Biochemist: The target is the bacterial divalent-cation tolerance protein CutA.

Its sequence: MDLRWVYITVGSKEEARRIGKVLVTSKLVACVNIFDRMNSIYYWDGKLQDDTEAVLIAKTTRERLPEVFEAVKQQHGYEIPCMISLPIMEGFDPFLKWIEKEVEPG

The starting nanobody, numbered sequentially along the chain: EVQLVESGGGLVQAGGSLRLSCAASGSIDSDDILGWYRQAPGKQRVVVASIATARLIHYSNSVKGRFTISRDNAKNTVYLQMNSLKPEDTAVYYCWLLDDDLNEYWGQGTQVTVSS

Here is the predicted structure of the unmutated complex.
Amino acid sequence: MDLRWVYITVGSKEEARRIGKVLVTSKLVACVNIFDRMNSIYYWDGKLQDDTEAVLIAKTTRERLPEVFEAVKQQHGYEIPCMISLPIMEGFDPFLKWIEKEVEPG
Amino acid sequence: EVQLVESGGGLVQAGGSLRLSCAASGSIDSDDILGWYRQAPGKQRVVVASIATARLIHYSNSVKGRFTISRDNAKNTVYLQMNSLKPEDTAVYYCWLLDDDLNEYWGQGTQVTVSS
Repeated sequence: MDLRWVYITVGSKEEARRIGKVLVTSKLVACVNIFDRMNSIYYWDGKLQDDTEAVLIAKTTRERLPEVFEAVKQQHGYEIPCMISLPIMEGFDPFLKWIEKEVEPG
Repeated sequence: EVQLVESGGGLVQAGGSLRLSCAASGSIDSDDILGWYRQAPGKQRVVVASIATARLIHYSNSVKGRFTISRDNAKNTVYLQMNSLKPEDTAVYYCWLLDDDLNEYWGQGTQVTVSS
């Protein structure tokens, strides 16, 4: 199994929920977790930013990542949205197998 | 309660085009997600395309570049333009709506048959 934990920042909880619903119902990800009220501090165009955003975490396979990233990119207004993935090295086997099965192509 | 009624299915030669329409009986909310699924004989119903906003659209890999989904909230209608049809596209096509409360609504389906 080549499973991925995906970290995405979005401008609001409402946006995260909308994206999450599309990702899950399209079988691109097995599940999403949404966290509100996240502070983002960074430089953009030379100016220090302090934004309140939301975090969308998804769990899926490496095979599905391009479709996940494309779906999220289409929703974002930014040219460079925050979207990264980490490999899931190990976990509770029934849960890992469930992830793979949920995103299996039909 | 939302009722969905599909139209535009039929028989078409490979390489041809069809346009499916789905009329909703109630108002389509801007927060609703609309889509099309299909079920080929002996297979599971699978997603073809879904649309949440003009910028949040998903296509399955098998139809990307050939099919286009759109919605017209003023007319309570979602469309699927199907170009470059293949025999593998033969299926019953279902209109689908997911509301903000996560209730799913399905149409009765329309048959699309693509002859070689």

Structural biologist: All the structures, and every verdict on whether a mutation helps or hurts binding, are computed rather than measured.

Biochemist: What does S50T do? This serine in the nanobody's CDR2 only grazes target V22 and S26.

Structural biologist: The design ranks lower, so the starting sequence remains the incumbent. No reliable binding pose emerges, which leaves the cost of threonine's extra methyl group unexplained.

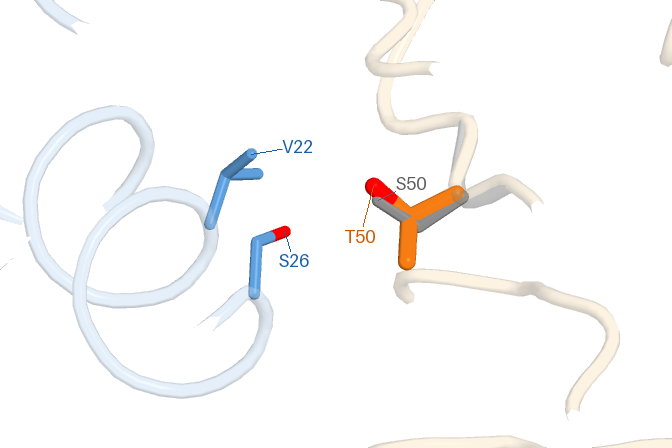
S50T overlaid on the earlier pose, with the old side chain gray, the new one orange, and target V22 and S26 blue. Dashes in these pictures mark polar contacts in a single prediction; some don't hold up in repeat predictions, and the text doesn't count them.

Biochemist: How about I33S, A52S and T53L? I33, in CDR1, rests against target K21 and V22. In CDR2, A52 touches target R18 and T53 hydrogen-bonds to target Q75.

Structural biologist: This comes out far behind in the prediction, with no dependable placement. Losing nonpolar contact and a hydrogen-bonding hydroxyl could both matter, but the effects cannot be separated.

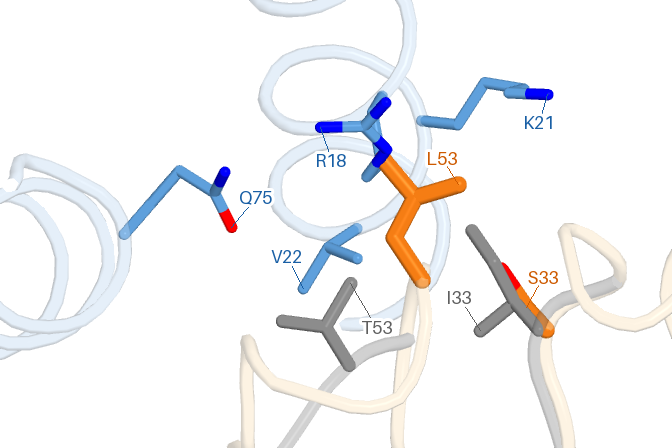
T53L and I33S overlaid on the earlier pose, with target R18, K21, V22 and Q75.

Biochemist: And S50T with T53S and L102Y? S50 skims target V22 and S26, T53 bonds to target Q75, and L102 in CDR3 lies against target K21.

Structural biologist: It ranks far lower, and its pose is uncertain. S50T is already unfavorable alone in this background, and the other two may add to the damage.

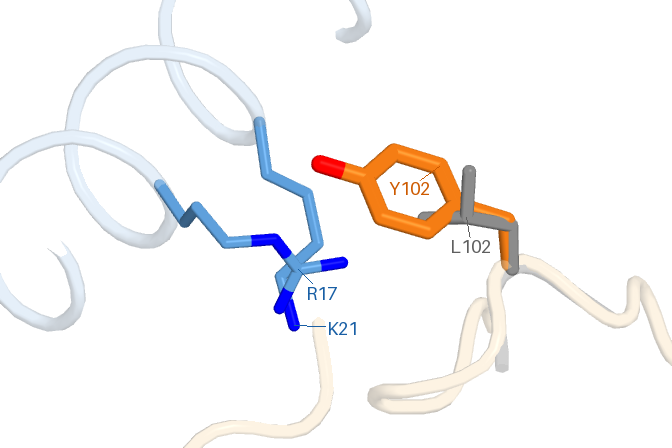
L102Y beside target R17 and K21.

Biochemist: What about D31E, I33V and A52L? D31, in CDR1, brushes target K21, I33 contacts target K21 and V22, and A52 meets target R18.

Structural biologist: The modelled interface improves, and this becomes the incumbent. E31 lies against target R18, forms a salt bridge with it, and makes a backbone hydrogen bond to target K21. V33 keeps the isoleucine's partners, while L52 reaches target V22 as well as R18. Longer side chains at 31 and 52 plausibly close gaps to the target helix, though no mutation is isolated.

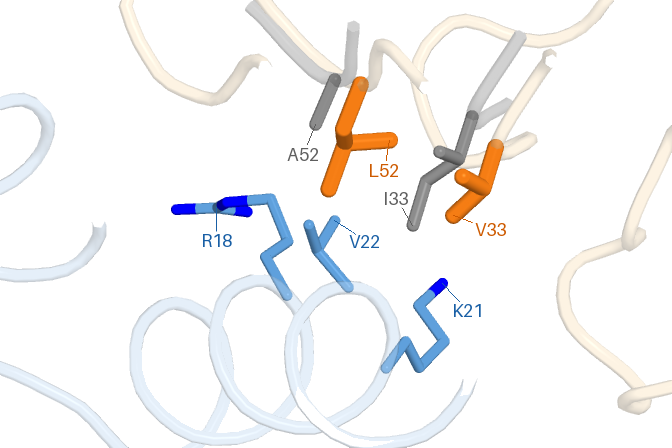
I33V and A52L with target R18, K21 and V22.

Biochemist: In CDR3, D100 forms salt bridges with target R17 and K21, plus a backbone hydrogen bond to that arginine. What happens with D100Q?

Structural biologist: It is expected to hurt badly, and the nanobody has no convincing pose. Glutamine can hydrogen-bond but is neutral, which suggests that these two basic target residues need a negative partner.

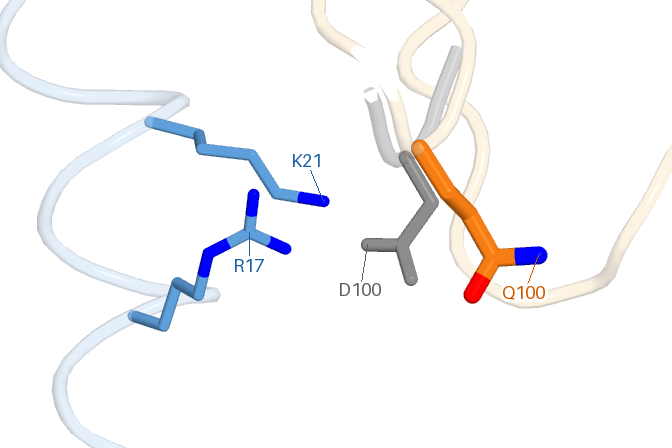
D100Q near target R17 and K21.

Biochemist: And H58Y in CDR2, where the histidine sits against target S26 and L28?

Structural biologist: The ranking is about level, so the incumbent keeps H58. Tyrosine touches the same two residues, and one ring apparently stands in for the other.

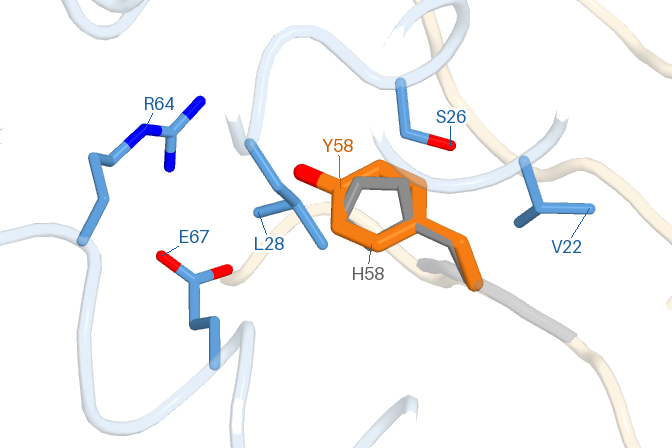
H58Y with target V22, S26, L28, R64 and E67.

Biochemist: Suppose E31M, V33D, S50Y and L56V come together. E31 engages target R18 and K21, V33 touches target K21 and V22, and S50 now hydrogen-bonds to target S26. L56, in CDR2, nestles against target R18, I19, V22 and Q75.

Structural biologist: The modelled interface deteriorates sharply. Without a trustworthy pose I can only suggest causes: a lost salt bridge, a charge beside a nonpolar patch, a bulky ring at 50, or shorter reach at 56.

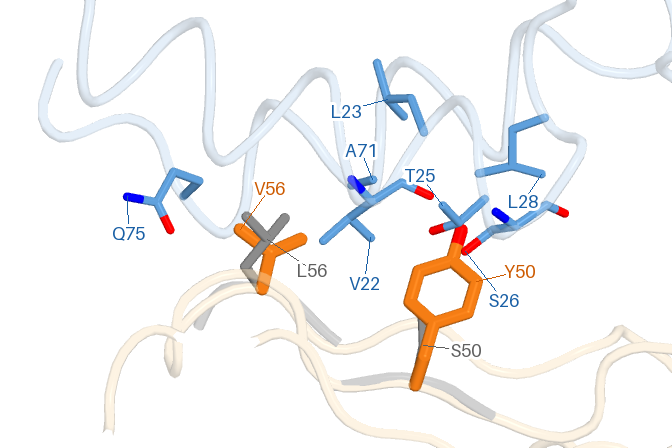
L56V and S50Y overlaid on the earlier pose, with target residues including V22, S26, L28 and Q75.

Biochemist: What of E31D, L34V, A54P and I57T? E31 pairs with target R18 and bonds to target K21. The nanobody's L34 and A54 have no lasting target contact, and its I57 just grazes target Q74.

Structural biologist: That design falls far behind in the prediction and cannot be placed with confidence. The shorter acid may reach less well, and the other mutations might reshape CDR1 and CDR2.

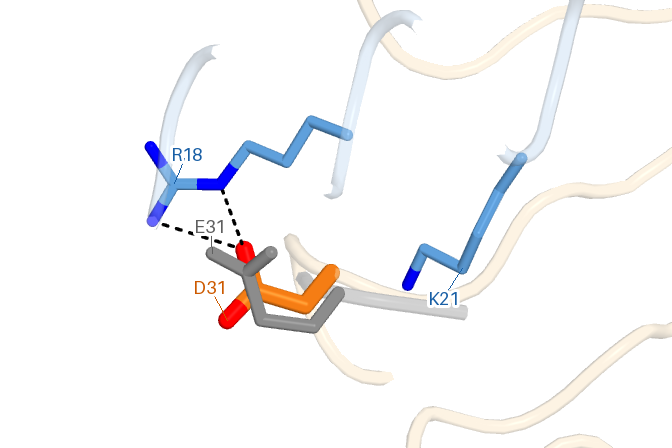
E31D beside target R18 and K21.

Biochemist: How does D29E fare? That CDR1 aspartate makes no consistent contact with CutA.

Structural biologist: It ranks about the same and is not kept. Glutamate preserves the charge and finds no partner either.

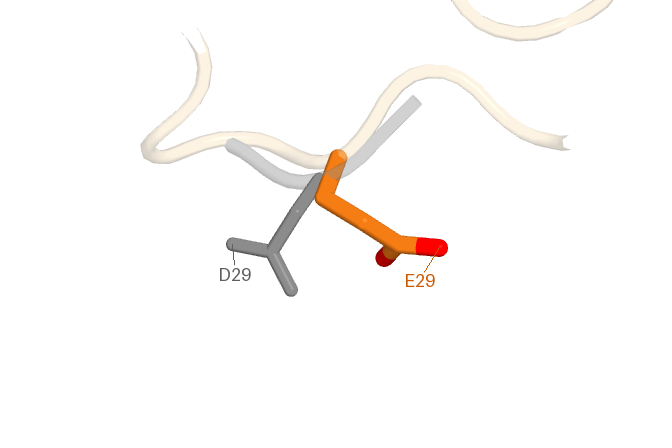
D29E, with no target residue close enough to draw.

Biochemist: What about L56M, replacing the leucine against target R18, I19, V22 and Q75?

Structural biologist: It ranks lower. Methionine retains only target Q75, so its flexible, unbranched chain seems to cover the patch around target I19 less well.

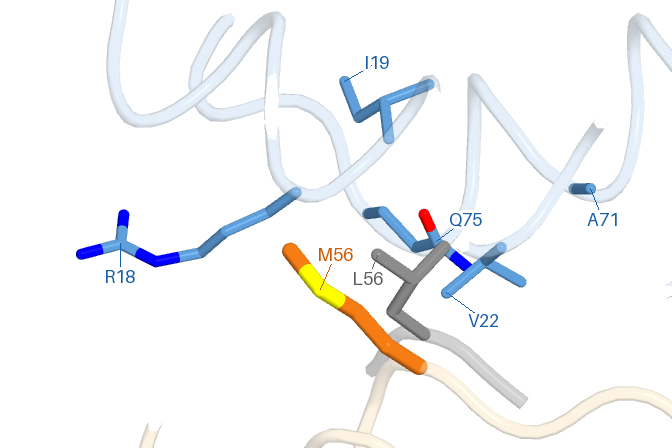
L56M with target R18, I19, V22, A71 and Q75.

Biochemist: And L56V, I57N and W96L? L56 covers that same patch, I57 brushes target Q74, and W96 in CDR3 leans on target T25.

Structural biologist: Together they are expected to hurt greatly, and no clear pose results. Smaller side chains at 56 and 96 may leave gaps, but no single mutation can be blamed.

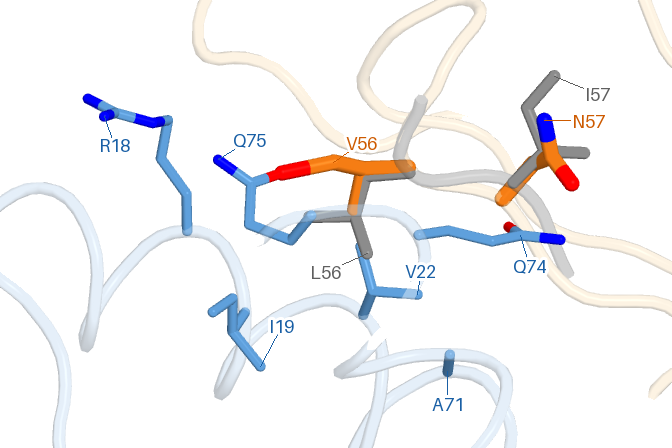
L56V and I57N with target R18, I19, V22, A71, Q74 and Q75.

Biochemist: What does L56H do to the leucine's site on target R18, I19, V22 and Q75?

Structural biologist: It comes out ahead in the prediction and becomes the incumbent. Histidine keeps all those partners except V22 and adds a hydrogen bond to target E15. Elsewhere, nanobody R55 gains a salt bridge with target E15 and a hydrogen bond to the backbone of target Q75, and nanobody N61 bonds to target E67. Nanobody V33 loses target V22, L98 loses target K21, and S50 loses its bond to target S26. A ring that both packs and hydrogen-bonds may suit this partly polar patch enough to offset those losses.

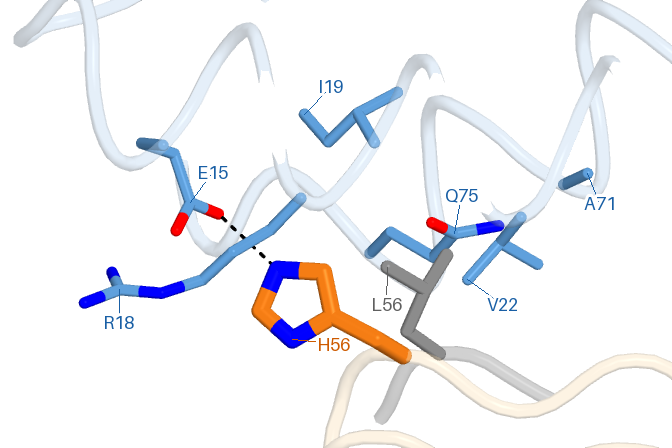
L56H with target E15, R18, I19, V22, A71 and Q75.

Biochemist: Now take S50T, H56L, H58Y and E104M. S50 lightly touches target V22 and S26, H56 has the contacts you just described, and H58 rests on target S26 and L28. E104, in CDR3, has no steady partner on the target.

Structural biologist: This ranks higher, and all four pass into the new incumbent. T50 hydrogen-bonds to target S26, and L56 covers target R18, I19 and V22. Y58 keeps the histidine's contacts, lies against target E67, and hydrogen-bonds to target R64 and E67. M104 has no stable target contact.

Nanobody V46 and V47 pick up target G106 and K27, respectively. Nanobody R55 loses its salt bridge but bonds to the backbone of target Q74, and N61 releases target E67. The hydroxyls at 50 and 58 look useful, yet alone in earlier backgrounds S50T ranks lower and H58Y ties. Any benefit from them presumably depends on context, and a contribution from E104M cannot be excluded.

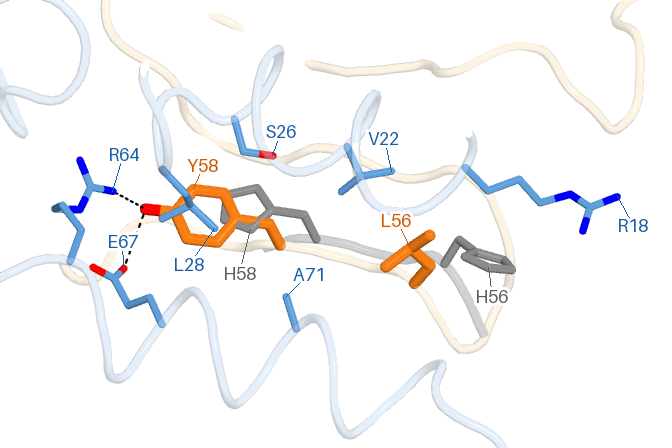
H56L and H58Y with target residues including R18, V22, S26, L28, R64 and E67.

Biochemist: What about A54P alone, at a CDR2 position with no persistent target contact?

Structural biologist: The prediction hardly moves, so alanine stays. Proline finds no partner, and nanobody R55 loses its bond to target Q74, apparently at little cost.

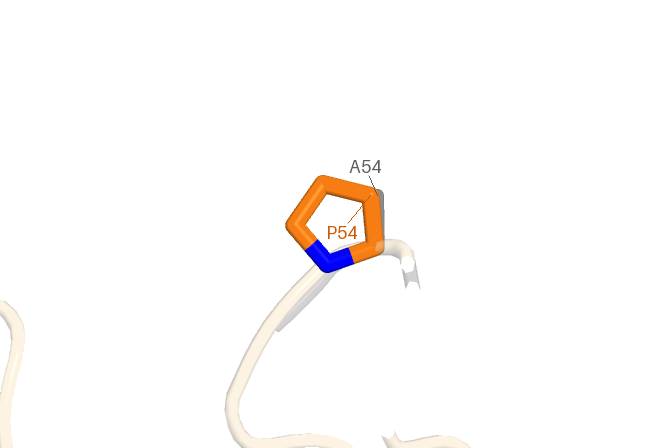
A54P, with no target residue near enough to show.

Biochemist: And A54P with E31D and T50S? A54 is free of the target, E31 packs and pairs with target R18 and bonds to target K21, and T50 bonds to target S26.

Structural biologist: The modelled interface deteriorates. D31 keeps the salt bridge and backbone bond but no longer packs against target R18. S50 keeps its bond, P54 stays clear, and nanobody V33 regains target V22. Since A54P alone is neutral, the shorter acid or the missing methyl at 50 is the likelier cause.

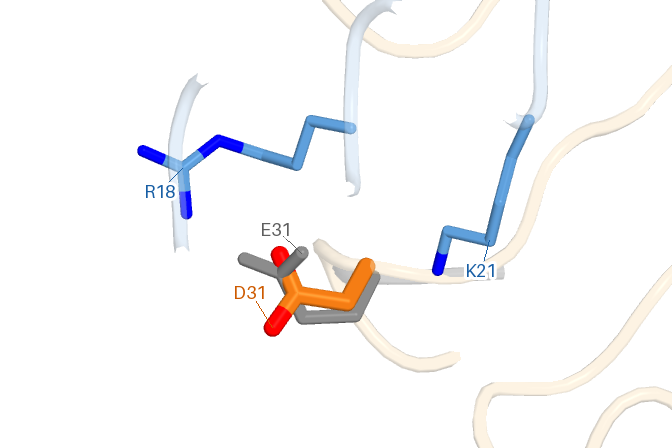
E31D with target R18 and K21.

Biochemist: What happens with L102H, where the CDR3 leucine lies against target K21?

Structural biologist: It is expected to hurt. Histidine holds no steady contact, nanobody L98 slips off target K21, and the backbone bonds from E31 to target K21 and from D100 to target R17 disappear. Leucine against the lysine's hydrocarbon stem may steady this whole cluster.

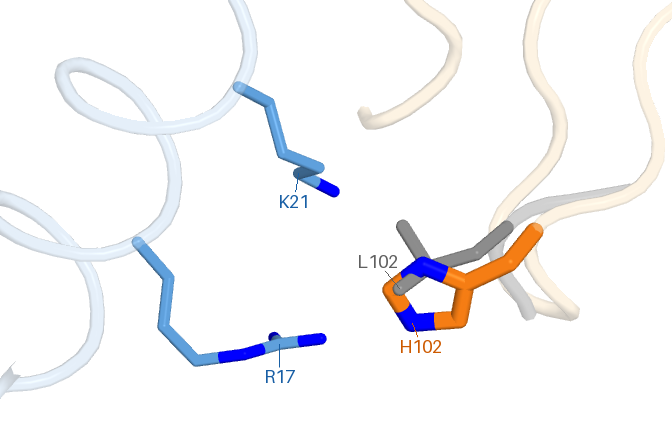
L102H beside target R17 and K21.

Biochemist: How about D29E in this incumbent, where D29 still lacks a regular target partner?

Structural biologist: It is roughly a tie, and aspartate stays. E29 makes no lasting contact, consistent with a position outside the interface.

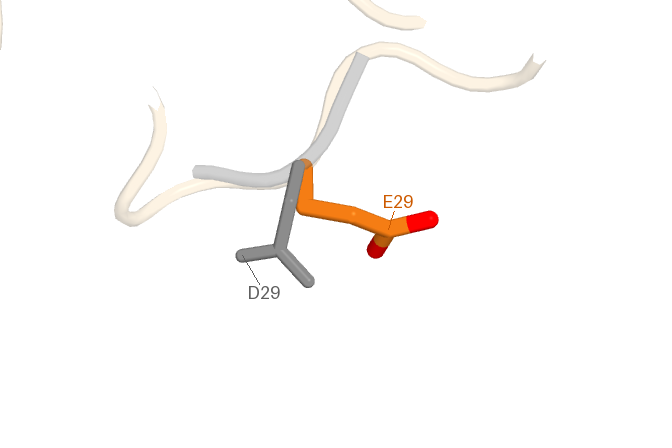
D29E, with no target residue within drawing distance.

Biochemist: What about T53S, L56E and Y58R? T53 now only brushes target Q75, L56 covers target R18, I19 and V22, and Y58 engages target S26, L28, R64 and E67.

Structural biologist: The design ranks far lower and lacks a credible pose. Glutamate may be costly beside target I19 and V22, and arginine could be repelled by target R64.

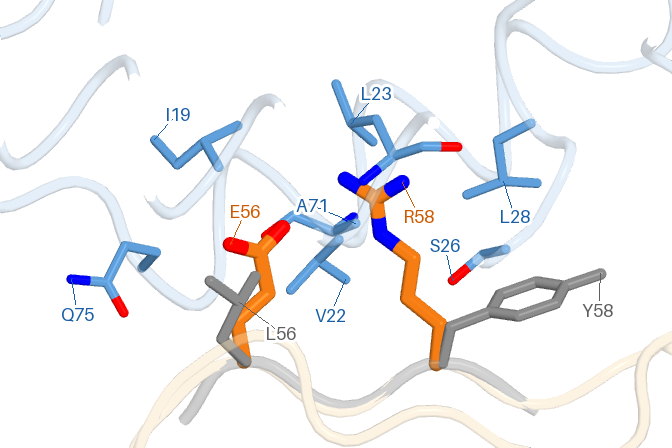
Y58R and L56E overlaid on the earlier pose, with target residues including I19, V22, S26 and L28.

Biochemist: And E31Y, L56Y and Y58N? E31 holds target R18 and K21, while L56 and Y58 have those same partners.

Structural biologist: It comes out far behind in the prediction, with no secure placement. Removing the charge at 31, enlarging 56 and losing the ring at 58 could each contribute.

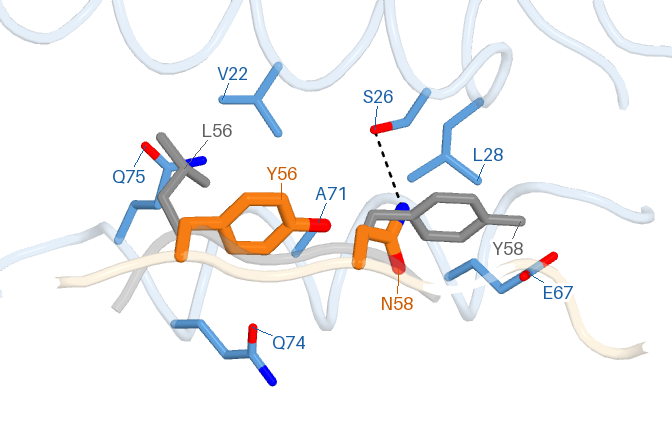
L56Y and Y58N with target residues including V22, S26, L28, E67 and Q75.

Biochemist: Which design is best overall?

Structural biologist: The incumbent carrying D31E, I33V, S50T, A52L, H58Y and E104M. It ranks far above the start, and its interface is predicted with moderate confidence.

Its sequence: EVQLVESGGGLVQAGGSLRLSCAASGSIDSEDVLGWYRQAPGKQRVVVATILTARLIYYSNSVKGRFTISRDNAKNTVYLQMNSLKPEDTAVYYCWLLDDDLNMYWGQGTQVTVSS

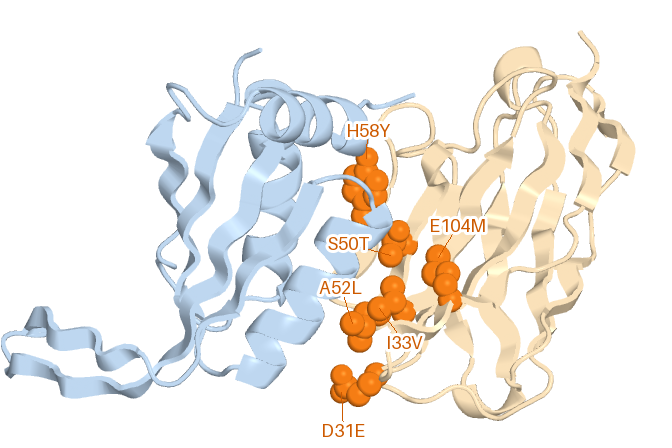
The final complex, with CutA pale blue, the nanobody pale orange, and side chains that differ from the start as orange spheres.

Biochemist: So what does CutA want from a binder?

Structural biologist: The predictions favor acids facing target R17, R18 and K21: aspartate at nanobody position 100 and, on evidence from combined mutations, glutamate at 31. They favor leucines at 52 and 102 against target R18, V22 and K21. Position 56 suits leucine or histidine, both of which keep contact with target R18 and I19. Threonine at 50 and tyrosine at 58 offer hydrogen bonds to target S26, R64 and E67, but come out ahead only within a combination. Nanobody Y37 and W96 hold target T25, though neither is tested alone.

The mutations to avoid are neutralizing D100, histidine at 102 and methionine at 56. Designs that put an acid at 33 or 56, beside target V22, also rank far lower, although other mutations accompany both.